The starting design is a 66-residue minibinder with two helices joined by a short loop. It lies against a mostly helical surface of FliS, a flagellar export chaperone from Sphingomonadaceae.

Target sequence: MTFPCRNHRTTRRRNFVKASQATKTGPHGRVAGLLEELSETLGLIIESARRGEDLHIFQYKASARDILVGLDRELNFELAGDLSQTLRVMYNEAAKRIQLDGNEAYVERIESAREMILEIEKAWTEIVSFN

Starting design: MKKEEIKEELEKIKSKIVLAKALIKIIKKFGDGDLEEELYDAEEMLKELLEELEEIIREAEEAEEE

A model of the two together, with the target as the first chain:
Amino acid sequence: MTFPCRNHRTTRRRNFVKASQATKTGPHGRVAGLLEELSETLGLIIESARRGEDLHIFQYKASARDILVGLDRELNFELAGDLSQTLRVMYNEAAKRIQLDGNEAYVERIESAREMILEIEKAWTEIVSFN
Amino acid sequence: MKKEEIKEELEKIKSKIVLAKALIKIIKKFGDGDLEEELYDAEEMLKELLEELEEIIREAEEAEEE
């Protein structure tokens, strides 16, 4: 399953993040790296929202969407099995919370999305340690 | 089933259990609408994984008694 193609713009950021976070190899390591990059981007959205920096929010949302497309592309039923469908629902819910604008709970909504991603990231980090 | 195959299956099941537990935790904390609808299926998948783990452990114990 593929989403709109804007992936080439996140490649440079992924390389930077990977160099700073120690390289993780294999399919589980790629997913863990994307999740870490996503949680960092969501933190930037939260900070920009607190400062009222609407242009930065739009830019960071585009980056977060590109990372979510990459995560969806990395879904592998053999690695996650039947859980991949539930994980896709989770990624779609995170995308929905990131995308919705214009109410007083915006920061709380982005924080909830980030907490969801951090929990998935923690799980994937533990899975990587099993290798 | 040989011991090496049992070890590989245990690693796969452990990974799936870790993921299932994380997803259930997320749904219970943040779930509403479509996400909450996933809770029953996720809990059933975790139950099935735990039963499979117990079966693999029994098979490993039987293999050691050859």

The binder's first helix makes most of the contact. Its Val18 sits among the target's Ala123, Glu126, Ile127 and Phe130, while its Leu19, Leu23 and Ile26 cover a largely nonpolar strip that includes the target's Leu83, Met90 and Ile120. Near the loop, the binder's Lys25, Lys29 and Asp32 form salt bridges with the target's Glu119, Glu115 and Arg97, respectively. From the second helix, Leu35, Glu38 and Met45 add further packing.

All structures and binding effects here come from computation, with nothing measured. Each mutant is made from and compared with the baseline, the best design up to that point.

## Positions 23 and 38

What happens with alanine in place of Leu23 and asparagine in place of Glu38? The pair is predicted to be deleterious. Leucine reaches the target's Leu83, Thr86, Leu87 and Met90, but alanine keeps only Met90. Asn38 still meets the target's Val89. Lost packing is a plausible cause, though the edits cannot be separated.

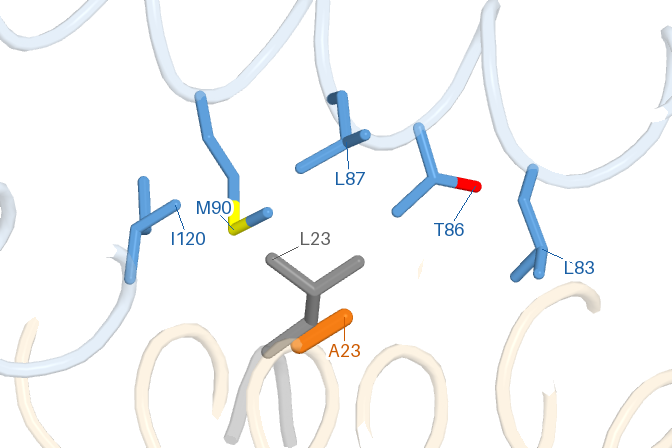
Alanine in place of Leu23 near Leu83, Thr86, Leu87 and Met90, with the old side chain gray, the new one orange and target residues blue. In every panel, a dashed line is a polar contact in that particular model; the discussion ignores those that don't recur across predictions.

## Position 11

How does tyrosine fare in place of Glu11? It is predicted to be neutral. Glutamate only grazes the target's Phe130, whereas the ring rests against Phe130 and Asn131. Elsewhere the binder's Asp32 loses its salt bridge, and the added packing brings no net gain.

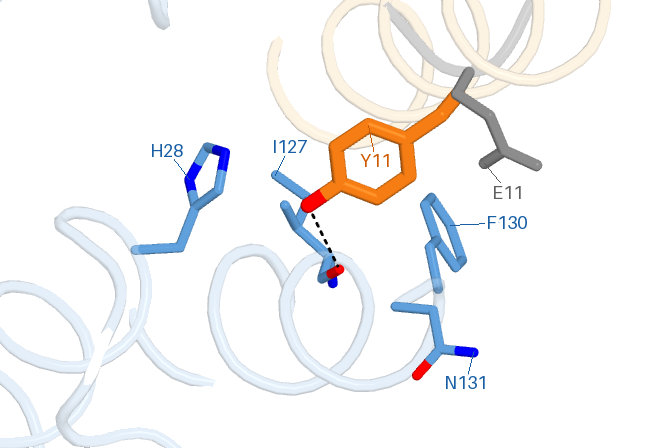
Tyrosine in place of Glu11, near the target's Phe130 and Asn131.

## Position 16

What does leucine do in place of Lys16? This edit is predicted to be neutral. Lysine skims the target, while leucine settles against its Leu79 and Leu83. The binder's Leu46 and Leu49 also reach Leu83, but Ala20 and Met45 leave it, so contacts may simply be traded.

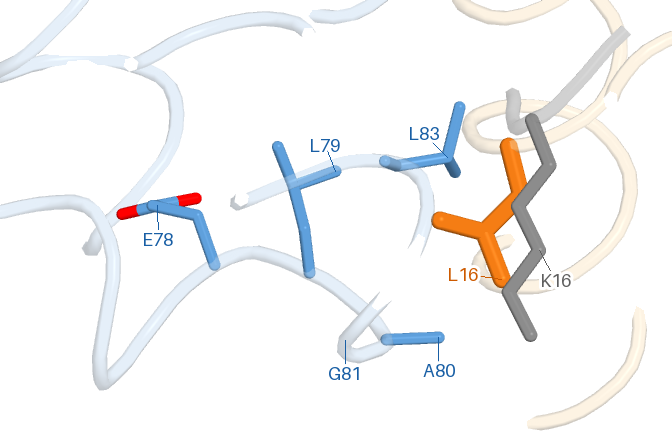
Leucine in place of Lys16, near the target's Leu79 and Leu83.

## Positions 18 and 20

What follows from phenylalanine in place of Val18 and valine in place of Ala20? Together they are predicted to be deleterious. Position 18 keeps the target's Glu126 and Phe130 but loses Ala123 and Ile127, while position 20 stays on Leu83. The ring may fit poorly, though this mutant alone cannot establish that.

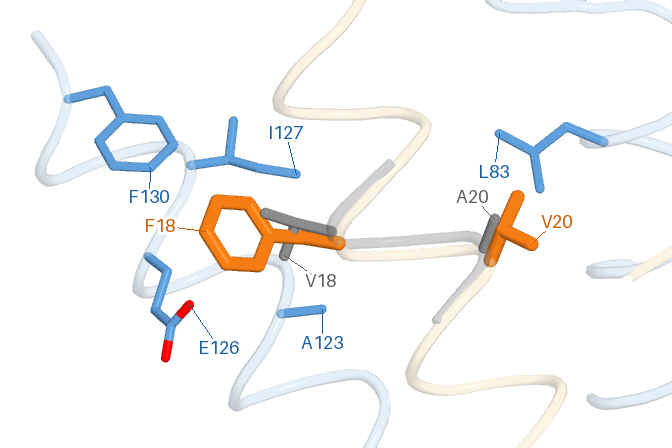
Phenylalanine in place of Val18 and valine in place of Ala20, with the target's Leu83, Ala123, Ile127 and Phe130.

## Position 23

How does glutamate fare in place of Leu23? The change is predicted to be neutral. Glutamate loses the target's Leu87 but retains Leu83, Thr86 and Met90. Its methylene groups may supply enough packing to make a charge tolerable beside this nonpolar strip.

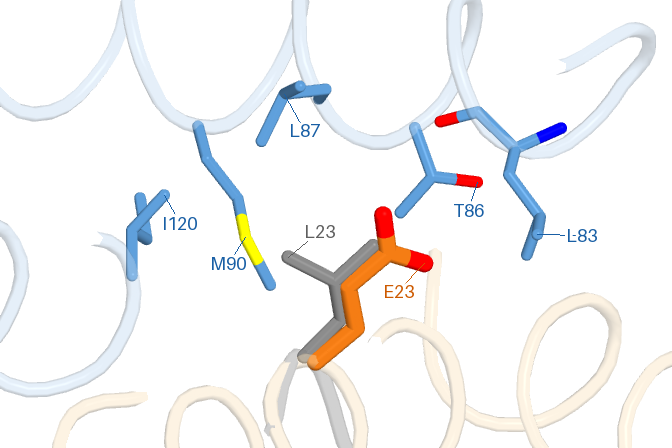
Glutamate in place of Leu23, near the target's Leu83, Thr86, Leu87 and Met90.

## Position 30

What comes of histidine in place of Phe30? It is predicted to be beneficial, and this mutant becomes the baseline. Both residues lie against the target's Glu115 and Met116 and make a backbone hydrogen bond to Arg97. Histidine adds hydrogen bonds to the target's Ser112 and Glu115, which suggests that a ring with nitrogen atoms suits this partly polar site.

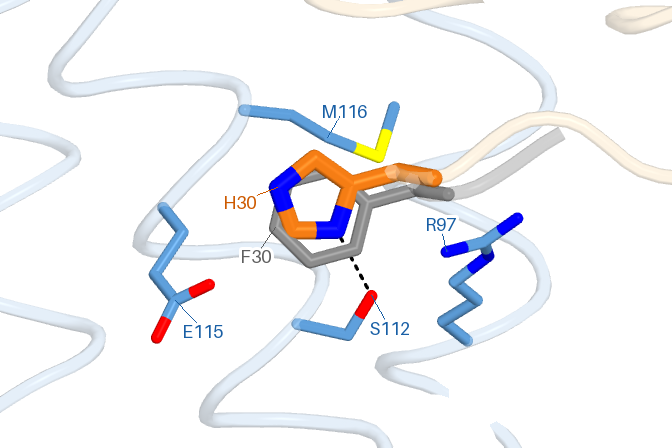
Histidine in place of Phe30, with the target's Arg97, Ser112, Glu115 and Met116.

## Position 20

What does valine in place of Ala20 do alone? The edit is predicted to be neutral. Either side chain touches the target's Leu83, so a little extra nonpolar bulk seems acceptable. This points to Phe18 as the likelier problem in the earlier pair.

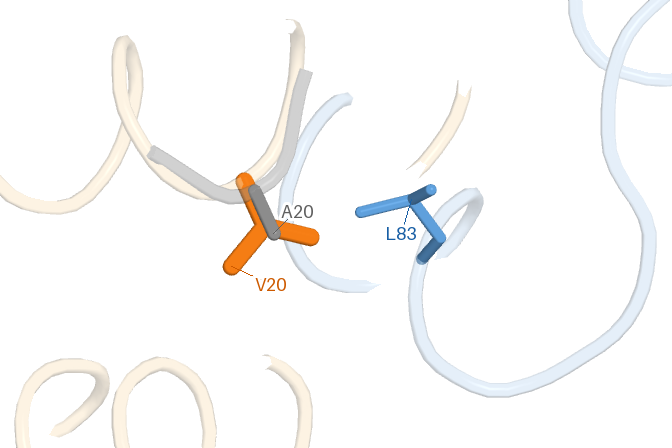
Valine in place of Ala20, beside the target's Leu83.

## Position 25

What is the effect of proline in place of Lys25? It is predicted to be strongly deleterious. Lysine lies along the target's Glu119 and forms a salt bridge with it, while proline makes no stable contact. Proline also lacks the backbone hydrogen a helix needs. Distortion could explain why the binder's Val18 leaves the target's Ala123 and Glu126.

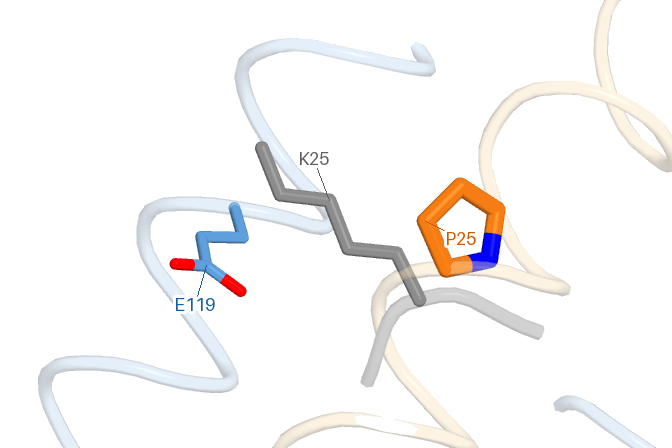
Proline in place of Lys25, near the target's Glu119.

## Position 15

What changes with lysine in place of Ser15? The substitution is predicted to be neutral. The longer side chain keeps the target's Ile127 and also reaches Phe130, a contact that apparently adds little.

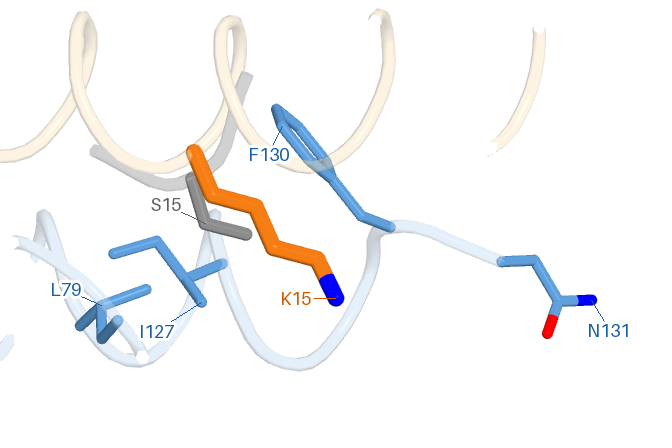
Lysine in place of Ser15, near the target's Ile127, Phe130 and Asn131.

## Position 12

What about glutamate in place of Lys12? This charge reversal is predicted to be beneficial and joins His30 in the baseline. Neither residue contacts the target consistently. Elsewhere, the binder's Ser15 gains the target's Phe130 and Leu23 gains Ile120, while Leu23, Ile26 and Ile27 leave the target's Met90. These shifts do not clearly explain the gain.

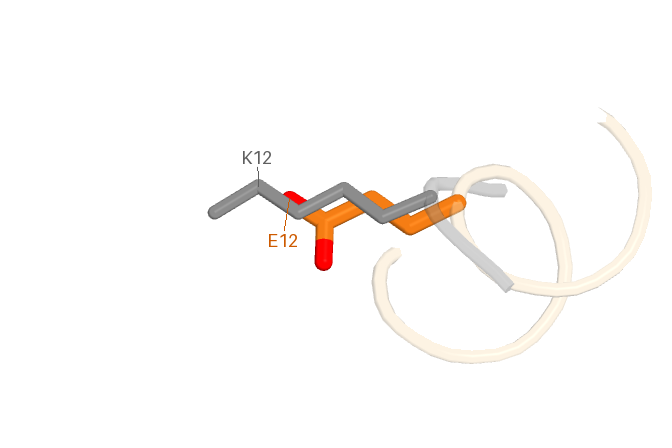
Glutamate in place of Lys12, with no target residue close enough to draw.

## Positions 26 and 32

What results from lysine in place of Ile26 and asparagine in place of Asp32? The combination is predicted to be strongly deleterious, and the mutant cannot be placed reliably on the target. In the baseline, Ile26 nestles against the target's Met116, Glu119 and Ile120, while Asp32 brushes Glu93 and Arg97. Burying a charge at position 26 could be costly, but losing the loop's acid may also matter.

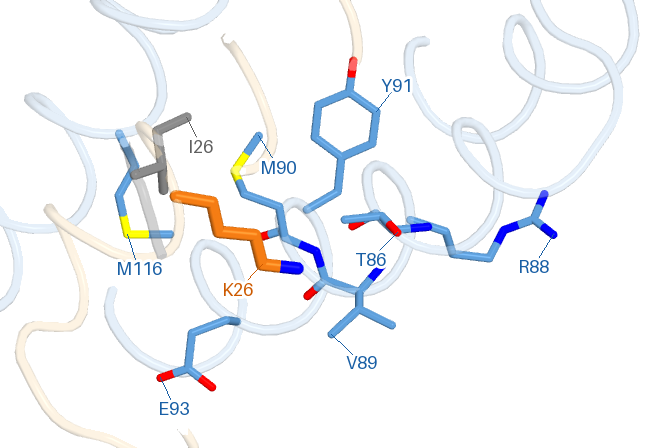
Lysine in place of Ile26, laid onto the baseline's pose near the target's Met90, Glu93 and Met116.

## Position 20 again

How does glutamate do in place of Ala20? It is predicted to be deleterious. The side chain trades packing on the target's Leu83 for a hydrogen bond to Thr86. The binder shifts, and its Leu23 loses the target's Leu87 and Ile120. Since valine is tolerated, this position seems to prefer small nonpolar residues.

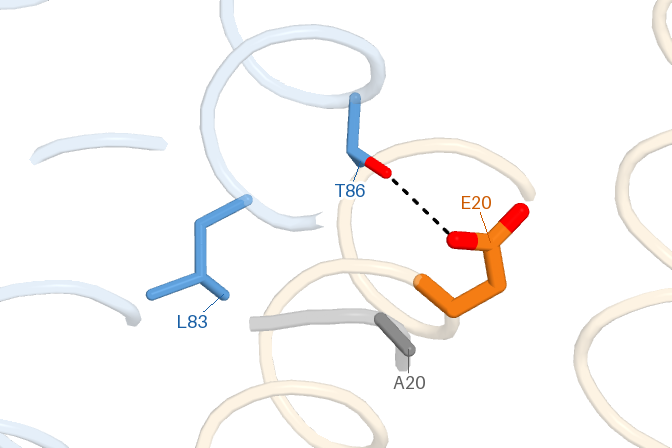
Glutamate in place of Ala20, near the target's Leu83 and Thr86.

## Position 22

What happens with leucine in place of Ala22? The edit is predicted to be strongly deleterious. Alanine only just reaches the target's Glu119, Ile120 and Ala123. Leucine presses on Ala123, while the binder's Val18 loses Ala123 and Glu126 and Ser15 loses Ile127. The extra bulk may hold the helices apart.

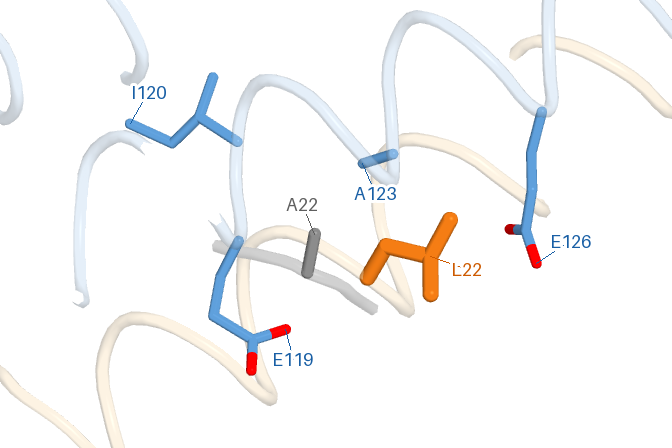
Leucine in place of Ala22, near the target's Glu119, Ile120 and Ala123.

## Positions 23 and 63

How do phenylalanine in place of Leu23 and lysine in place of Ala63 fare? This pair is predicted to be deleterious. The ring keeps the target's Thr86 and Leu87 and exchanges Ile120 for Leu83 and Met90. Position 63 makes no lasting contact in either form. A poorer fit at position 23 is plausible, but neither edit is isolated.

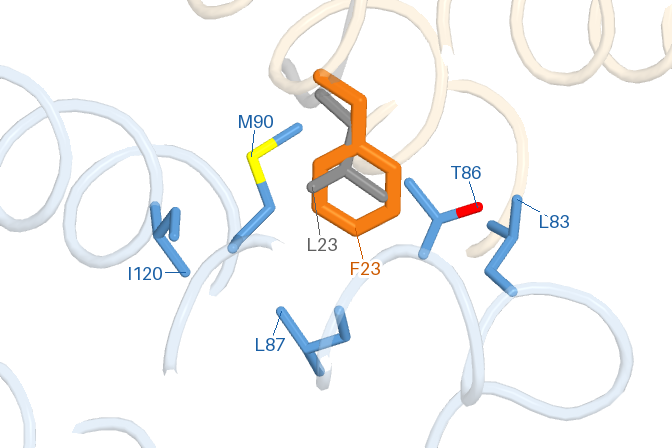
Phenylalanine in place of Leu23, with the target's Leu83, Leu87, Met90 and Ile120.

## Position 32

What does isoleucine do in place of Asp32? It is predicted to be strongly deleterious. Aspartate sits lightly by the target's Glu93 and Arg97. Isoleucine leans on Glu93, the binder's Leu35 loses that contact, and Glu38 loses a hydrogen bond to the target's Thr86. A branched, nonpolar residue may suit neither the loop nor its charged surroundings.

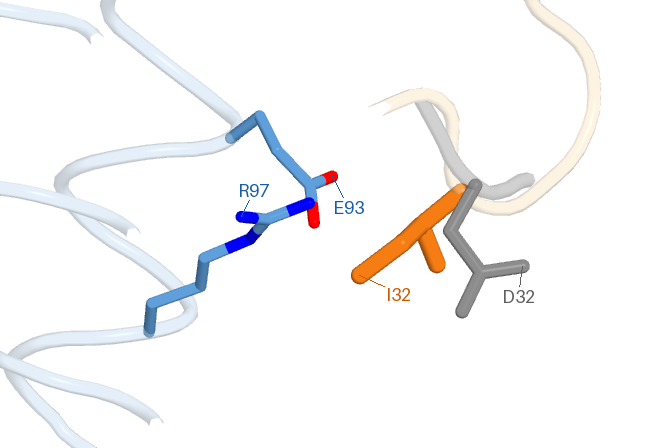
Isoleucine in place of Asp32, near the target's Glu93 and Arg97.

## Position 18

What does phenylalanine in place of Val18 do alone? By itself it is predicted to be strongly deleterious. The ring meets the same target residues as valine, but farther along, the binder's Lys25 loses its salt bridge to the target's Glu119. Both Phe18 mutants suggest that a large ring here disturbs how the helix sits.

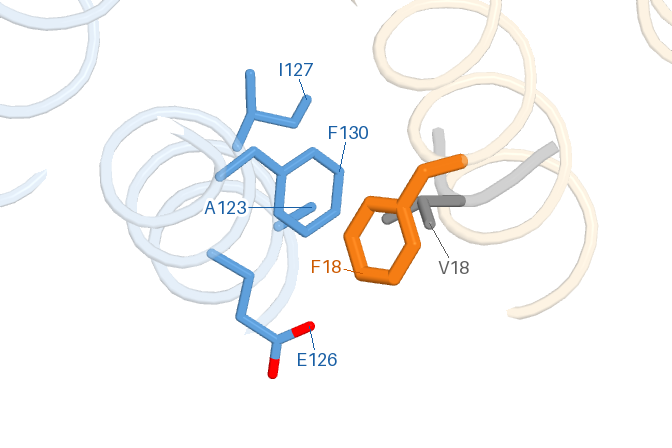
Phenylalanine in place of Val18, among the target's Ala123, Glu126, Ile127 and Phe130.

## Position 22 again

What comes of tyrosine in place of Ala22? This edit is predicted to be deleterious. Unlike alanine, tyrosine lies firmly against the target's Lys122 and Ala123 and hydrogen bonds to Glu126, but the binder's Val18 again loses Ala123. Crowding is the likely cause, and the polar contact may explain why tyrosine costs less than leucine.

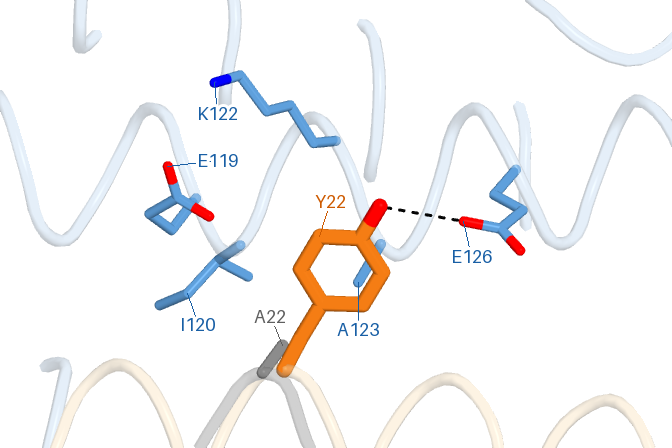
Tyrosine in place of Ala22, near the target's Lys122, Ala123 and Glu126.

## Positions 11 and 32

What follows from arginine in place of Glu11 and glutamate in place of Asp32? The pair is predicted to be beneficial, and both edits enter the baseline. Position 11 still only grazes the target's Phe130 and Asn131. The longer acid at position 32 forms a salt bridge with the target's Arg109, despite lying near the like-charged Glu93. The binder's Ser15 also gains a hydrogen bond to Asn131. The salt bridge may help, but neither edit can be credited alone.

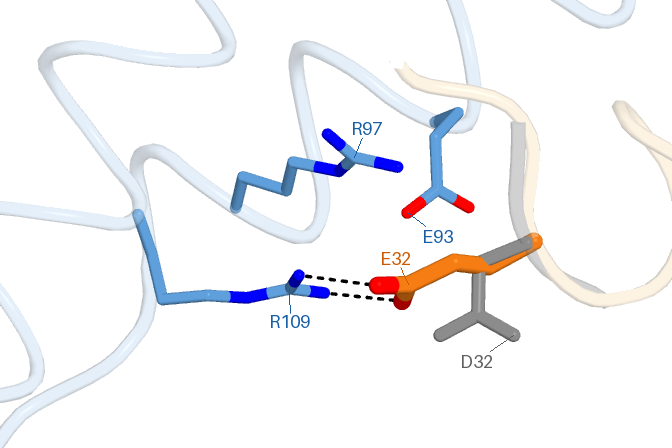
Glutamate in place of Asp32, with the target's Glu93, Arg97 and Arg109.

## Position 30 again

How does methionine fare in place of His30? It is predicted to be deleterious. Methionine keeps the backbone bond to the target's Arg97 and lies against Glu115, Met116 and Glu119, but loses the hydrogen bonds to Ser112 and Glu115. As with phenylalanine, packing alone seems a poorer match here.

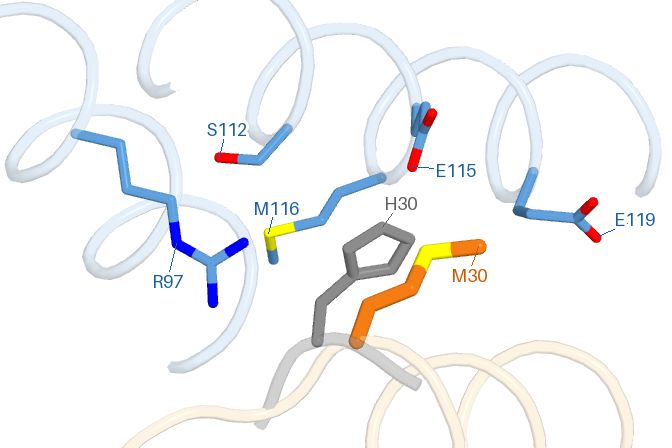
Methionine in place of His30, with the target's Ser112, Glu115, Met116 and Glu119.

## What the target favors

The best design carries Arg11, Glu12, His30 and Glu32. It is predicted to be a large improvement on the start, and its interface is modelled with confidence.

Final design: MKKEEIKEELREIKSKIVLAKALIKIIKKHGEGDLEEELYDAEEMLKELLEELEEIIREAEEAEEE

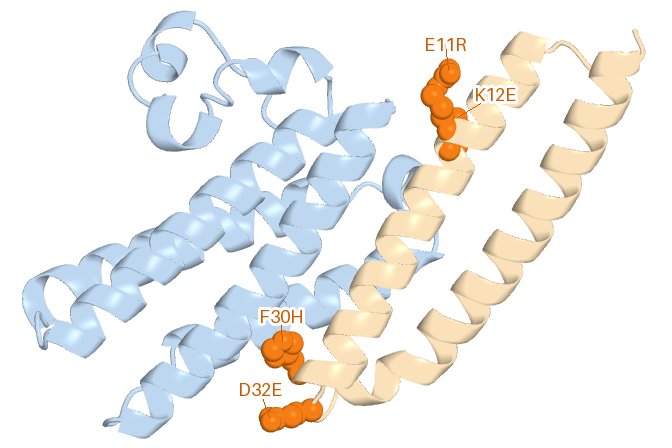
The final complex, with the target pale blue, the binder pale orange and side chains that differ from the start as orange spheres.

The predictions favor a closely seated first helix, with the binder's Val18, Leu19, Leu23 and Ile26 carrying the nonpolar contact. They favor compact side chains at positions 18 and 22, both near the target's Ala123, and a small nonpolar one at position 20. Position 23 accepts leucine or glutamate. Extra packing at positions 11, 15 and 16 brings no predicted gain.

Around the loop, the predictions favor polar partners: Lys25 for the target's Glu119, His30 for its Ser112 and Glu115, and an acid at position 32 near its arginines. Glu12 is also favored, for reasons the contacts leave unclear. They disfavor bulk at positions 18 and 22, glutamate at 20, proline at 25, nonpolar residues at 30 and 32, and, less certainly, lysine at 26.